# Substitutions in a minibinder against an ANTAR domain-containing protein

Our target was an ANTAR domain-containing protein from Mycobacteriaceae.

Target sequence: MVRGASGVCCVLLDRDLRIRAASKDYERVTLRGHGELPGQYLFDAFPDNPKDPHADGTAKLASSLETAMRSGNPHTMRMQRYDIPDPAAPDEFLPKVWSPTNSPLLDHGELVGVVHIVKEVSQSRQLLDEVARDVDHGVPWDPADLLHTLEAVSAVESGRHRQRQQELATENRQLMRAIATRDMIGQAKGMLMERFNIDADRAFGLLTRLSQETNTRVEEIARNLVQTPRPPRSD

Starting binder sequence: MSKKEKAVKRQLKRLIKAGGFEEISKEFGVDVDRLIELAEESADVLLILQALYIKNQHKISYSEALELYDKINEDDDDDDD

Computed backbone of the complex, before any changes:
């Protein structure tokens, strides 16, 4: 149950589509801060991507919400592309695909709001399964909907490639830093071995002792030693 | 070019030669050149379009077409380099 619920996120809307509450999972997948969303009009918080001339997320979601509220029954949407603002880059949107269900909230038969339940579709298999559901159910496809779906599939794939590239770049930077640190410590050990006529183990012991006594990392001690001109010897 | 990139290019050319993009374009009213462009950009889009083509050829579900597509292309992708 917990694993199944971790991919299901919800937000509570009143009849005017103002956000009254959002689950932590909804905040996480929409990249929003805790407590940021309540009080906002839904489509002010989540506007269409202005850089996508075919963006129709707000229109399709509004239509589904209206259908659910009018009918008094849950309304499940097709797989929907709805890009969200990138918190790290304010003029950019991240391509996202969602599987939404909108359920009216009734109190003694009177409509009081809607629960918007969404699952992020982020894996190639999930995308293919959602396409299969839409196609096999025989619902006629508007040409614009098919094209927009295919564009969303391409956008999600590109996002996975970009994430993979970023992961590899981070690993490379970490490896290169580790190599440089090892080289600096090795140079410092060599200098200490020569200066004090000691073996490598004892030279490293001196570096670690200096590190402990000065509360300074070993690599910083080593860097300072390597970069400091050798003082003249006193016989 | 990777083995996977070569396989995707081969599958793209195969679908073009079969007239698959034209059939999908006629069925859904989407421009042929746009379909080809998307299939060039995304292997997942190419897979979807191939499954739709197979579905139409065999009068089967899309899910069944995906399974058939995997069987047809096992011989091309069985090599683990």
């Amino acid at each position: 149950m917990v694993r199944g619920a971790s991919g299901v996120c919800c937000v509570l809307l009143d009849r005017d589509l103002r956000i009254r509450a959002a689950s932590k999972d909804y905040e996480r997948v929409t990249l929003r801060g805790h407590g940021e969303l309540p009080g906002q009009y839904l489509f002010d918080a989540f506007p269409d991507n202005p850089k996508d001339p075919h963006a129709d997320g707000t229109a399709k979601l509004a239509s589904s919400l209206e259908t659910a509220m009018r009918s008094g029954n849950p309304h499940t949407m097709r797989m929907q592309r709805y890009d969200i603002p990138d918190p790290a880059a304010p003029d950019e949107f991240l391509p996202k695909v969602w599987s939404p269900t909108n359920s009216p909230l009734l109190d003694h038969g009177e409509l009081v709001g809607v629960v918007h339940i969404v699952k992020e579709v982020s894996q190639s298999r999930q995308l293919l399964d959602e396409v299969a559901r839409d196609v096999d159910h025989g619902v006629p496809w508007d040409p614009a909907d098919l094209l927009h779906t295919l564009e969303a599939v391409s956008a999600v794939e590109s996002g996975r490639h970009r994430q993979r590239q970023q992961e590899l770049a981070t690993e490379n930077r970490q490896l290169m830093r580790a190599i440089a640190t090892r080289d600096m410590i090795g140079q410092a050990k060599g200098m200490l071995m020569e200066r004090f006529n000691i073996d490598a183990d004892r030279a490293f012991g001196l570096l670690t002792r200096l590190s402990q006594e000065t509360n300074t990392r070993v690599e910083e001690i080593a860097r300072n030693l390597v970069q400091t001109p050798r003082p003249p010897r006193s016989d | 070019m990777s083995k996977k990139e070569k396989a995707v290019k081969r599958q793209l050319k195969r679908l073009i030669k079969a007239g698959g993009f034209e059939e999908i374009s006629k069925e859904f009213g989407v421009d042929v050149d746009r379909l080809i462009e998307l299939a060039e950009e995304s292997a997942d889009v190419l897979l979807i379009l191939q499954a739709l083509y197979i579905k139409n050829q065999h009068k089967i579900s899309y899910s069944e077409a995906l399974e058939l597509y995997d069987k047809i292309n096992e011989d091309d992708d069985d090599d683990d380099d």

Every structure and binding outcome here came from computational prediction, and none was measured.

## Candidate 1: D44V

With D44V, predicted binding was stronger than for the starting design. Asp44, in the binder's fourth helix, had hydrogen-bonded to the target's Ser124 and formed a salt bridge with its Arg160, but it also held a negative charge close to target Glu157. Valine gave up the polar bonds and settled against target Ser124, Leu128, Val153 and Glu157.

Elsewhere, binder Val45 gained contact with target Ser154, while binder Leu52 eased away from target Val135. Added nonpolar contact and relief of charge repulsion probably outweighed the losses. This candidate became our reference, the best design so far and the base for further substitutions.

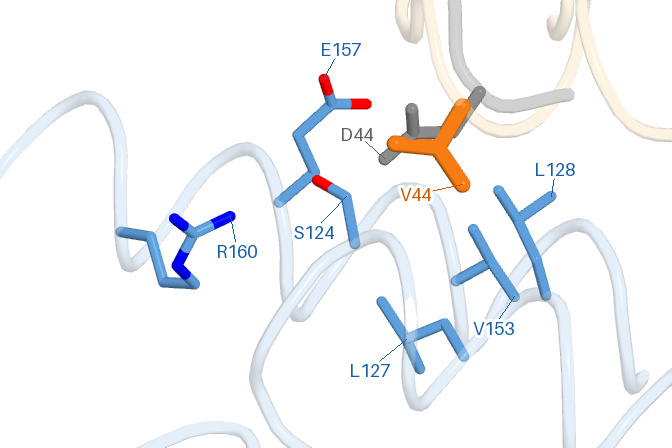
D44V, with the old side chain in gray, the new one in orange, and target residues including Ser124, Leu128, Val153, Glu157 and Arg160 in blue. Dashes in these pictures mark polar contacts in a single prediction; the text follows the consensus of the predictions, so the two can differ.

## Candidate 2: L49R

L49R was computed to be highly unfavorable. Leu49, also in the binder's fourth helix, had only grazed target Leu150, yet with arginine there the binder could not be placed reliably. We had no new contacts to read, but a long, charged side chain may have been hard to accommodate beside a nonpolar surface.

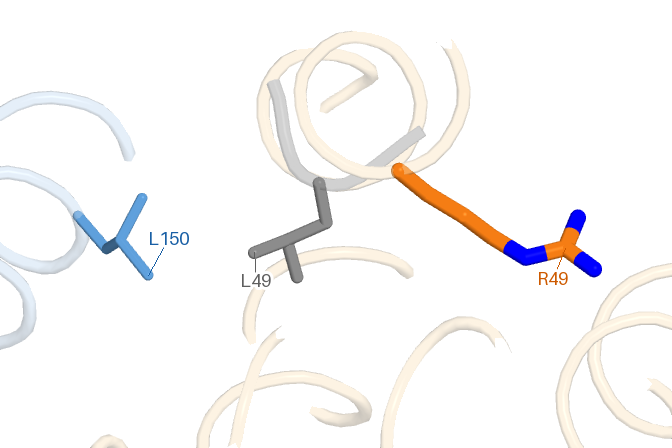
L49R near target Leu150, with the variant superimposed on the earlier design's pose.

## Candidate 3: G29F

G29F left predicted binding about the same. Gly29 sat in a binder loop, just within reach of the target's Pro143, and phenylalanine found no lasting contact with the target. The large ring apparently added little without a surface to rest on, and the reference kept its glycine.

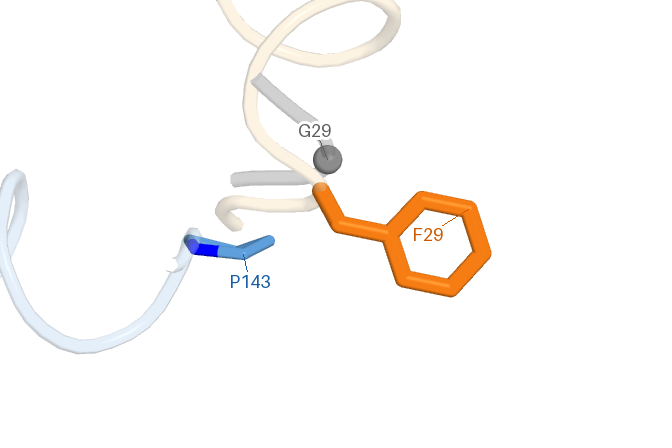
G29F beside the target's Pro143.

## Candidate 4: F28M + L38M + V45A + S61Y

The combination F28M + L38M + V45A + S61Y came out far behind in the prediction. In the reference, binder Phe28 lay against target Trp141 and Leu146, and binder Leu38 against target Glu151. Binder Val45 covered the target's Leu150, Val153 and Ser154, while binder Ser61 brushed its Asp136.

The variant had no dependable binding position. Removing an aromatic ring and shrinking a valine could both have thinned the nonpolar interface, but we could not assign the loss to any one substitution.

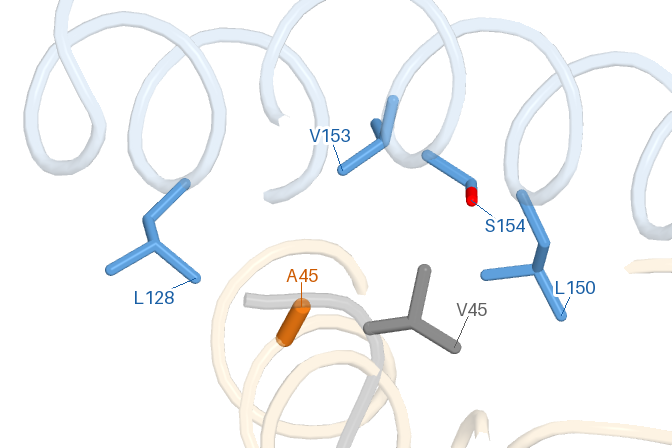
V45A with target Leu128, Leu150, Val153 and Ser154, overlaid on the earlier design's pose.

## Candidate 5: Y62F

Y62F was computed to be favorable. In the binder's fifth helix, tyrosine and phenylalanine alike rested on target Val131, Ala132 and Val135 and made a backbone hydrogen bond to target Asp136. The contacts therefore did not explain the gain, although a ring without a hydroxyl may have been easier to bury on this nonpolar patch. The reference now carried D44V + Y62F.

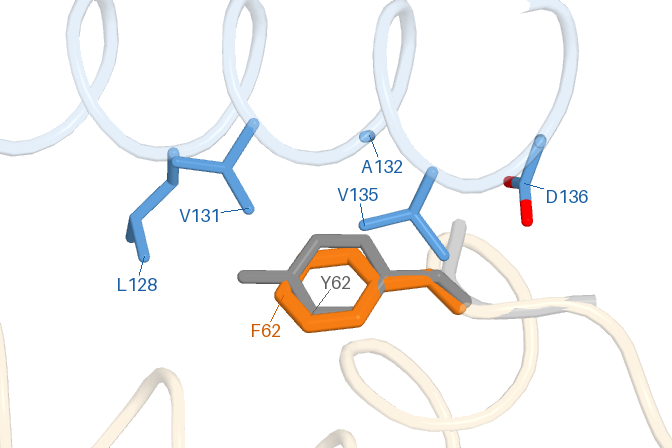
Y62F among target Leu128, Val131, Ala132, Val135 and Asp136.

## Candidate 6: A43L

A43L came out level with the reference in the prediction. Ala43, at the start of the binder's fourth helix, reached target Glu157 through a backbone hydrogen bond. Leucine kept that bond and added nothing, as we might expect where the main chain does the work. It was not carried forward.

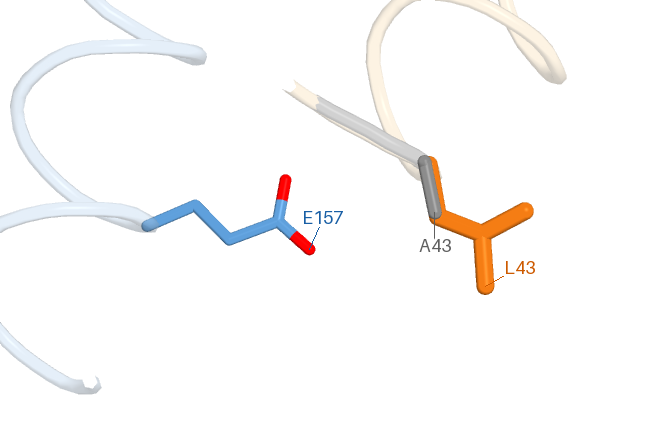
A43L next to target Glu157.

## Candidate 7: V44N

Predicted binding was weaker with V44N. Asparagine restored a hydrogen bond to the target's Ser124, but lost valine's close fit against that residue and target Leu128, Val153 and Glu157. A new contact between binder Val30 and target Leu146 did not make up the difference. Since asparagine and valine are both neutral, this suggested that the site rewarded filling the space, beyond simply avoiding a negative charge.

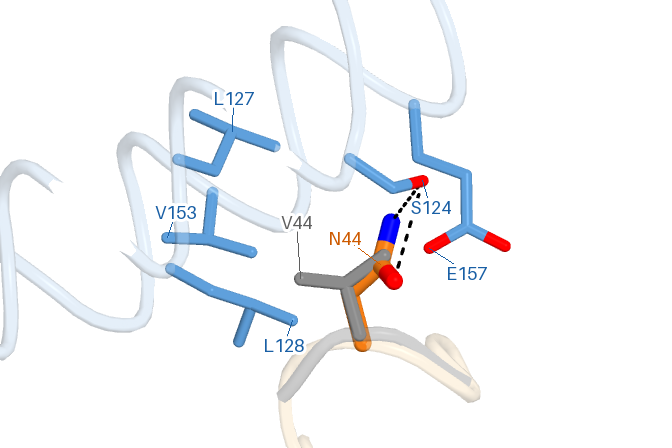
V44N surrounded by target Ser124, Leu127, Leu128, Val153 and Glu157.

## Candidate 8: R34Y

R34Y was computed to be roughly neutral. Arg34, in the binder's third helix, had leaned on target Glu151 and formed a salt bridge with it. Tyrosine stayed against that glutamate, offered it a hydrogen bond and also reached target Leu147. The salt bridge thus seemed replaceable by a mix of polar and nonpolar contact, but with no clear gain, arginine stayed.

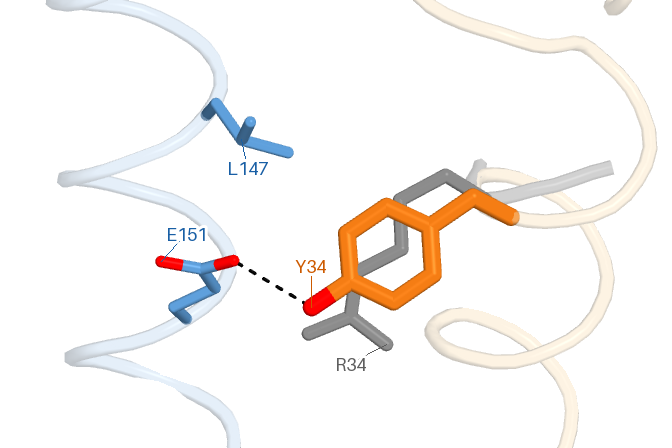
R34Y alongside target Leu147 and Glu151.

## Candidate 9: F28V

F28V made predicted binding much weaker. From the binder's second helix, Phe28 had spanned the target's Trp141 and Leu146. Valine still met the leucine but fell short of the tryptophan. Being hydrophobic was evidently not enough here, and the reach and flat face of an aromatic ring probably mattered.

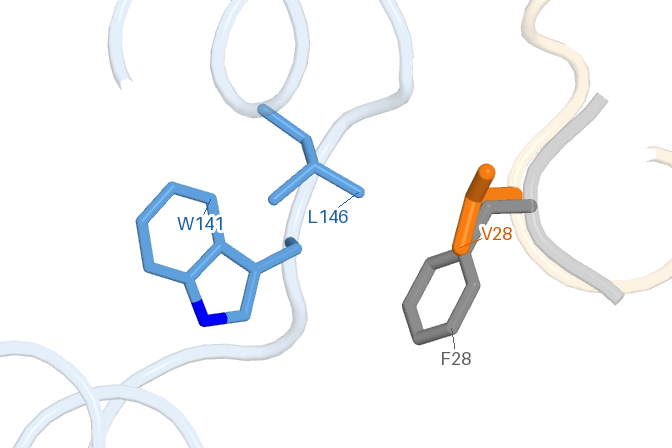
F28V facing target Trp141 and Leu146.

## Candidate 10: L49Q

In the prediction, L49Q fell far behind the reference. Binder Leu49 by now sat against target Leu150, and replacing it with glutamine left no trustworthy model of the complex. Glutamine is uncharged, so charge alone could not account for both this result and the earlier one with arginine. More likely, the leucine itself was needed, either for the interface or to support the binder's own fold.

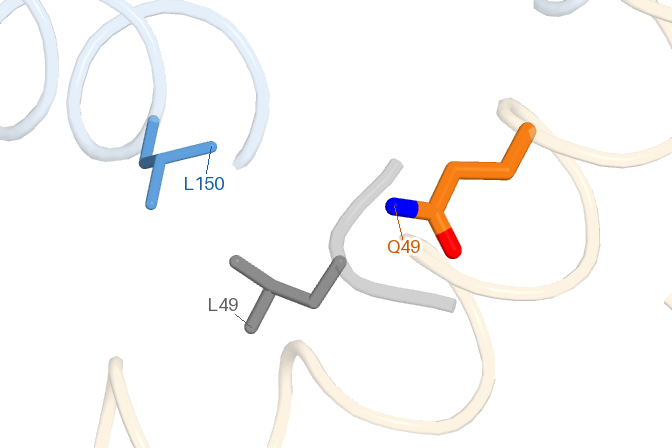
L49Q and target Leu150, with the variant placed in the earlier design's pose.

## Candidate 11: L38N + A43V + V45T + S61D

Together, L38N + A43V + V45T + S61D were computed to be strongly unfavorable. No reliable arrangement emerged, so we could reason only from the old contacts. Binder Leu38 had lain against target Glu151, and binder Val45 against target Leu150, Val153 and Ser154, and both positions became polar. Binder Asp61 may also have brought a like charge near target Asp136.

Binder Ala43, with its backbone bond to target Glu157, had tolerated a change to leucine, though valine is less suited to a helix. Any of these substitutions could have contributed.

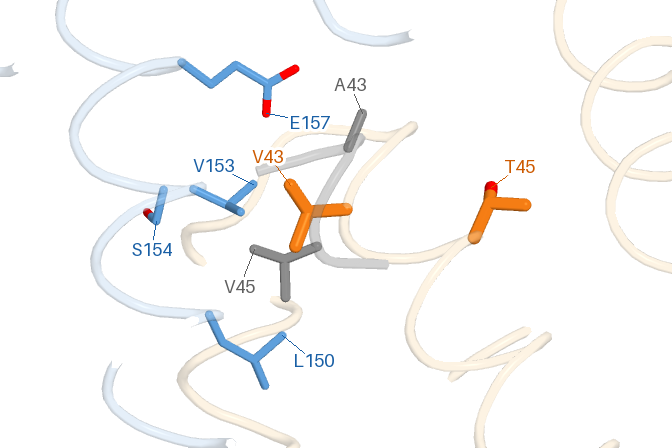
V45T + A43V with target Leu150, Val153, Ser154 and Glu157, superimposed on the earlier design's pose.

## Candidate 12: F28V + G29V + L49W + F62Y

Predicted binding was far weaker for F28V + G29V + L49W + F62Y, and the binder's placement became uncertain. We had already seen F28V lose contact with target Trp141 at great cost, and F62Y undid the favorable change beside target Val131, Ala132 and Val135. L49W added bulk where leucine had met target Leu150, while G29V may have stiffened the binder loop near target Pro143. Their separate effects could not be read from this group.

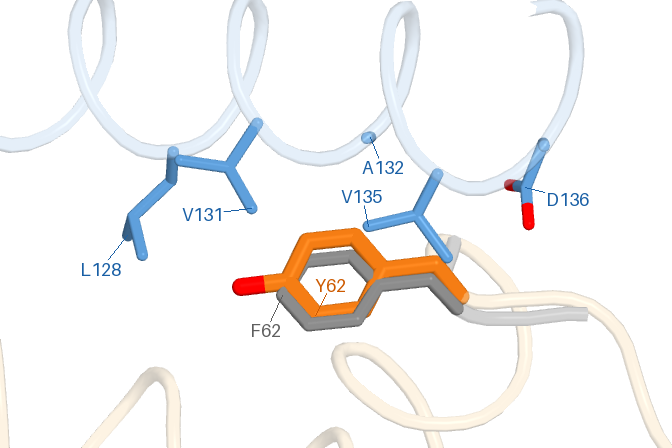
F62Y near target Val131, Ala132, Val135 and Asp136, with the variant overlaid on the earlier design's pose.

## Candidate 13: S42N + V44E + L47I + L66F

S42N + V44E + L47I + L66F came out behind by a wide margin in the prediction. Binder Ser42 had touched target Ser154 and hydrogen-bonded to target Glu157, while the binder's Val44, Leu47 and Leu66 had all gathered around target Leu128.

The variant gave no credible bound structure. Glutamate may have revived the repulsion with target Glu157, and the reshaped side chains may have fitted poorly around target Leu128, but neither explanation was tested alone.

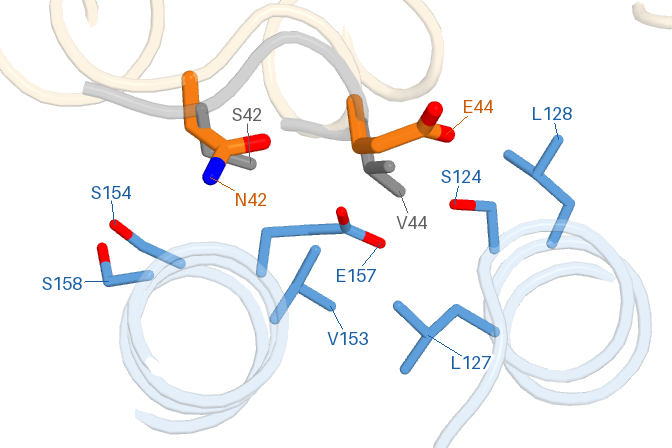
V44E + S42N with target residues including Ser124, Leu128, Val153, Ser154 and Glu157.

## Candidate 14: R34L

R34L was computed to be unfavorable. Leucine reached target Leu147 but let go of target Glu151, and the backbone hydrogen bond from binder Ala43 to target Glu157 also disappeared. Tyrosine had reached the same leucine while keeping a polar bond to target Glu151, and had held level. Engaging that glutamate, by salt bridge or hydrogen bond, therefore appeared to be the useful role of this position.

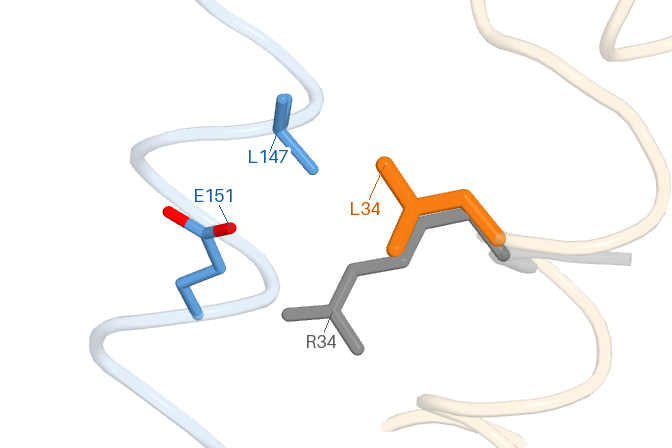
R34L beside target Leu147 and Glu151.

## Candidate 15: I48V

I48V weakened predicted binding. Ile48, in the binder's fourth helix, had bridged the target's Leu128 and Val131 on one side and its Leu150 and Val153 on the other. Valine retained only target Val131 and Leu150. Removing a single carbon probably left the middle of this hydrophobic surface underfilled.

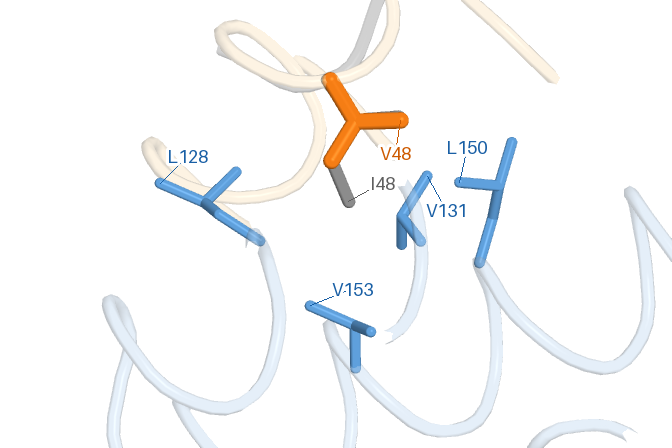
I48V amid target Leu128, Val131, Leu150 and Val153.

## Candidate 16: E41V

With E41V, predicted binding was essentially unchanged. Glu41, in the binder's third helix, had hydrogen-bonded to target Ser154, which valine merely skimmed. That bond seemed to be worth little, as often happens when water can satisfy the same polar groups. The reference kept its glutamate.

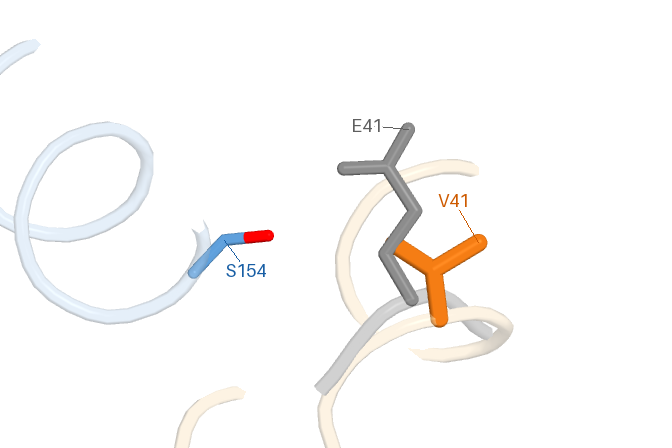
E41V next to target Ser154.

## Candidate 17: L52V

L52V came out behind in the prediction. Leu52, in the binder's fourth helix, had made only glancing contact with target Val135 and Leu146, and valine made none that persisted. Such light contacts hardly explained the result by themselves. Leucine may also have helped hold the helix in shape, since it favors helical structure more than valine does.

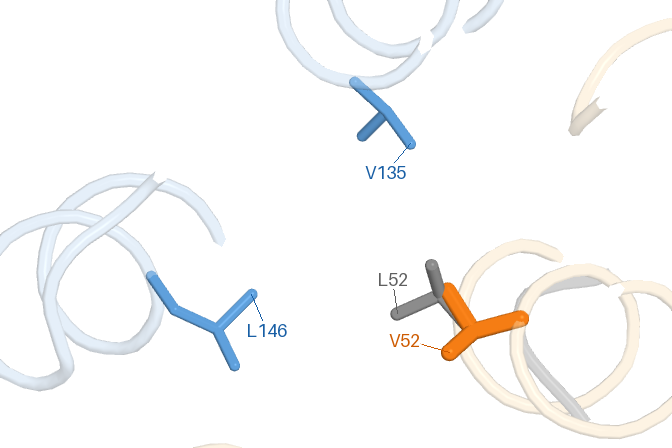
L52V near target Val135 and Leu146.

## Candidate 18: E27Q + F28Y + V44T + S63K

E27Q + F28Y + V44T + S63K came out ahead in the prediction and became the reference. Binder Thr44 kept valine's contact with target Leu128 and Val153, while adding hydrogen bonds to target Ser124 and Glu157, including a backbone bond to the latter. Threonine has valine's branched shape plus a hydroxyl, which plausibly suited this partly polar site.

Binder Tyr28 preserved the ring against target Trp141 and Leu146, and binder Val30 gained contact with that leucine. Binder Lys63 kept the backbone bond to target Asp136 but lost serine's side-chain bond, and no salt bridge appeared. Binder position 27 had no consistent target contact before or after. Because the substitutions arrived together, the credit belonged to the set.

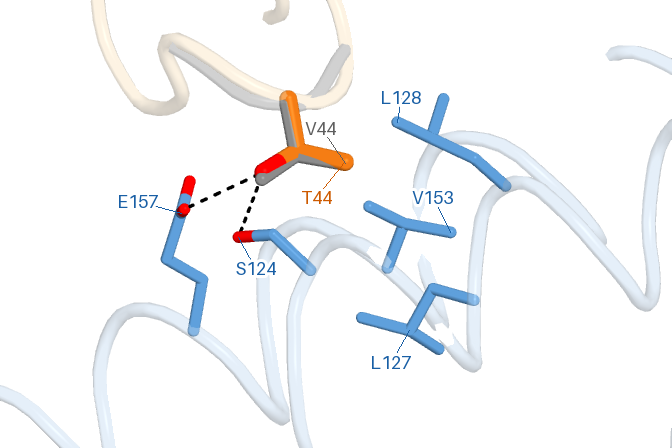
V44T among target Ser124, Leu127, Leu128, Val153 and Glu157.

## The final design and what the predictions favored

Candidate 18 was the best overall, with predicted binding far stronger than at the start and a confidently modelled interface. It differed from the starting design by E27Q + F28Y + D44T + Y62F + S63K.

Final binder sequence: MSKKEKAVKRQLKRLIKAGGFEEISKQYGVDVDRLIELAEESATVLLILQALYIKNQHKISFKEALELYDKINEDDDDDDD

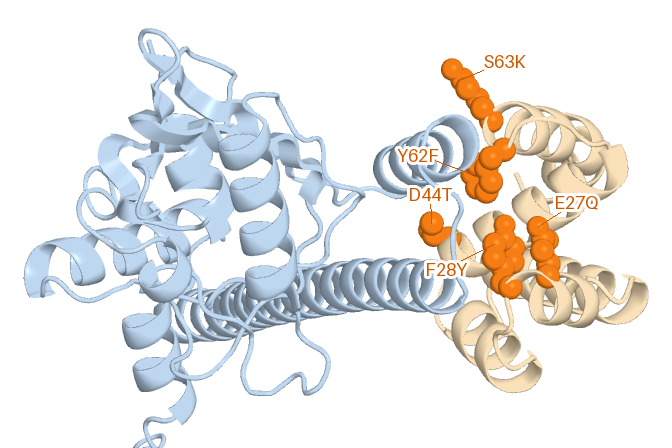
The whole final complex, with the target in pale blue, the binder in pale orange and the side chains that differ from the start as orange spheres.

So what did this target want? The predictions favored a well-filled hydrophobic center, with the binder's Val45, Ile48 and Leu49 over the target surface around Val131, Leu150 and Val153, and leucine retained at binder position 52. They also favored aromatic rings on the flanks: phenylalanine or tyrosine at binder position 28 against target Trp141, and phenylalanine at binder position 62 against target Val131, Ala132 and Val135.

At binder position 44, they favored a compact, neutral, branched side chain, either valine or, within the final combination, threonine. At binder position 34, they preferred a polar partner for target Glu151, such as arginine or tyrosine. The single substitutions at binder positions 29, 41 and 43 made little difference.

The binder features to avoid, by these predictions, were an acidic residue or asparagine at 44, a polar or charged residue at 49, leucine at 34, and shortening the side chain to valine at 28, 48 or 52.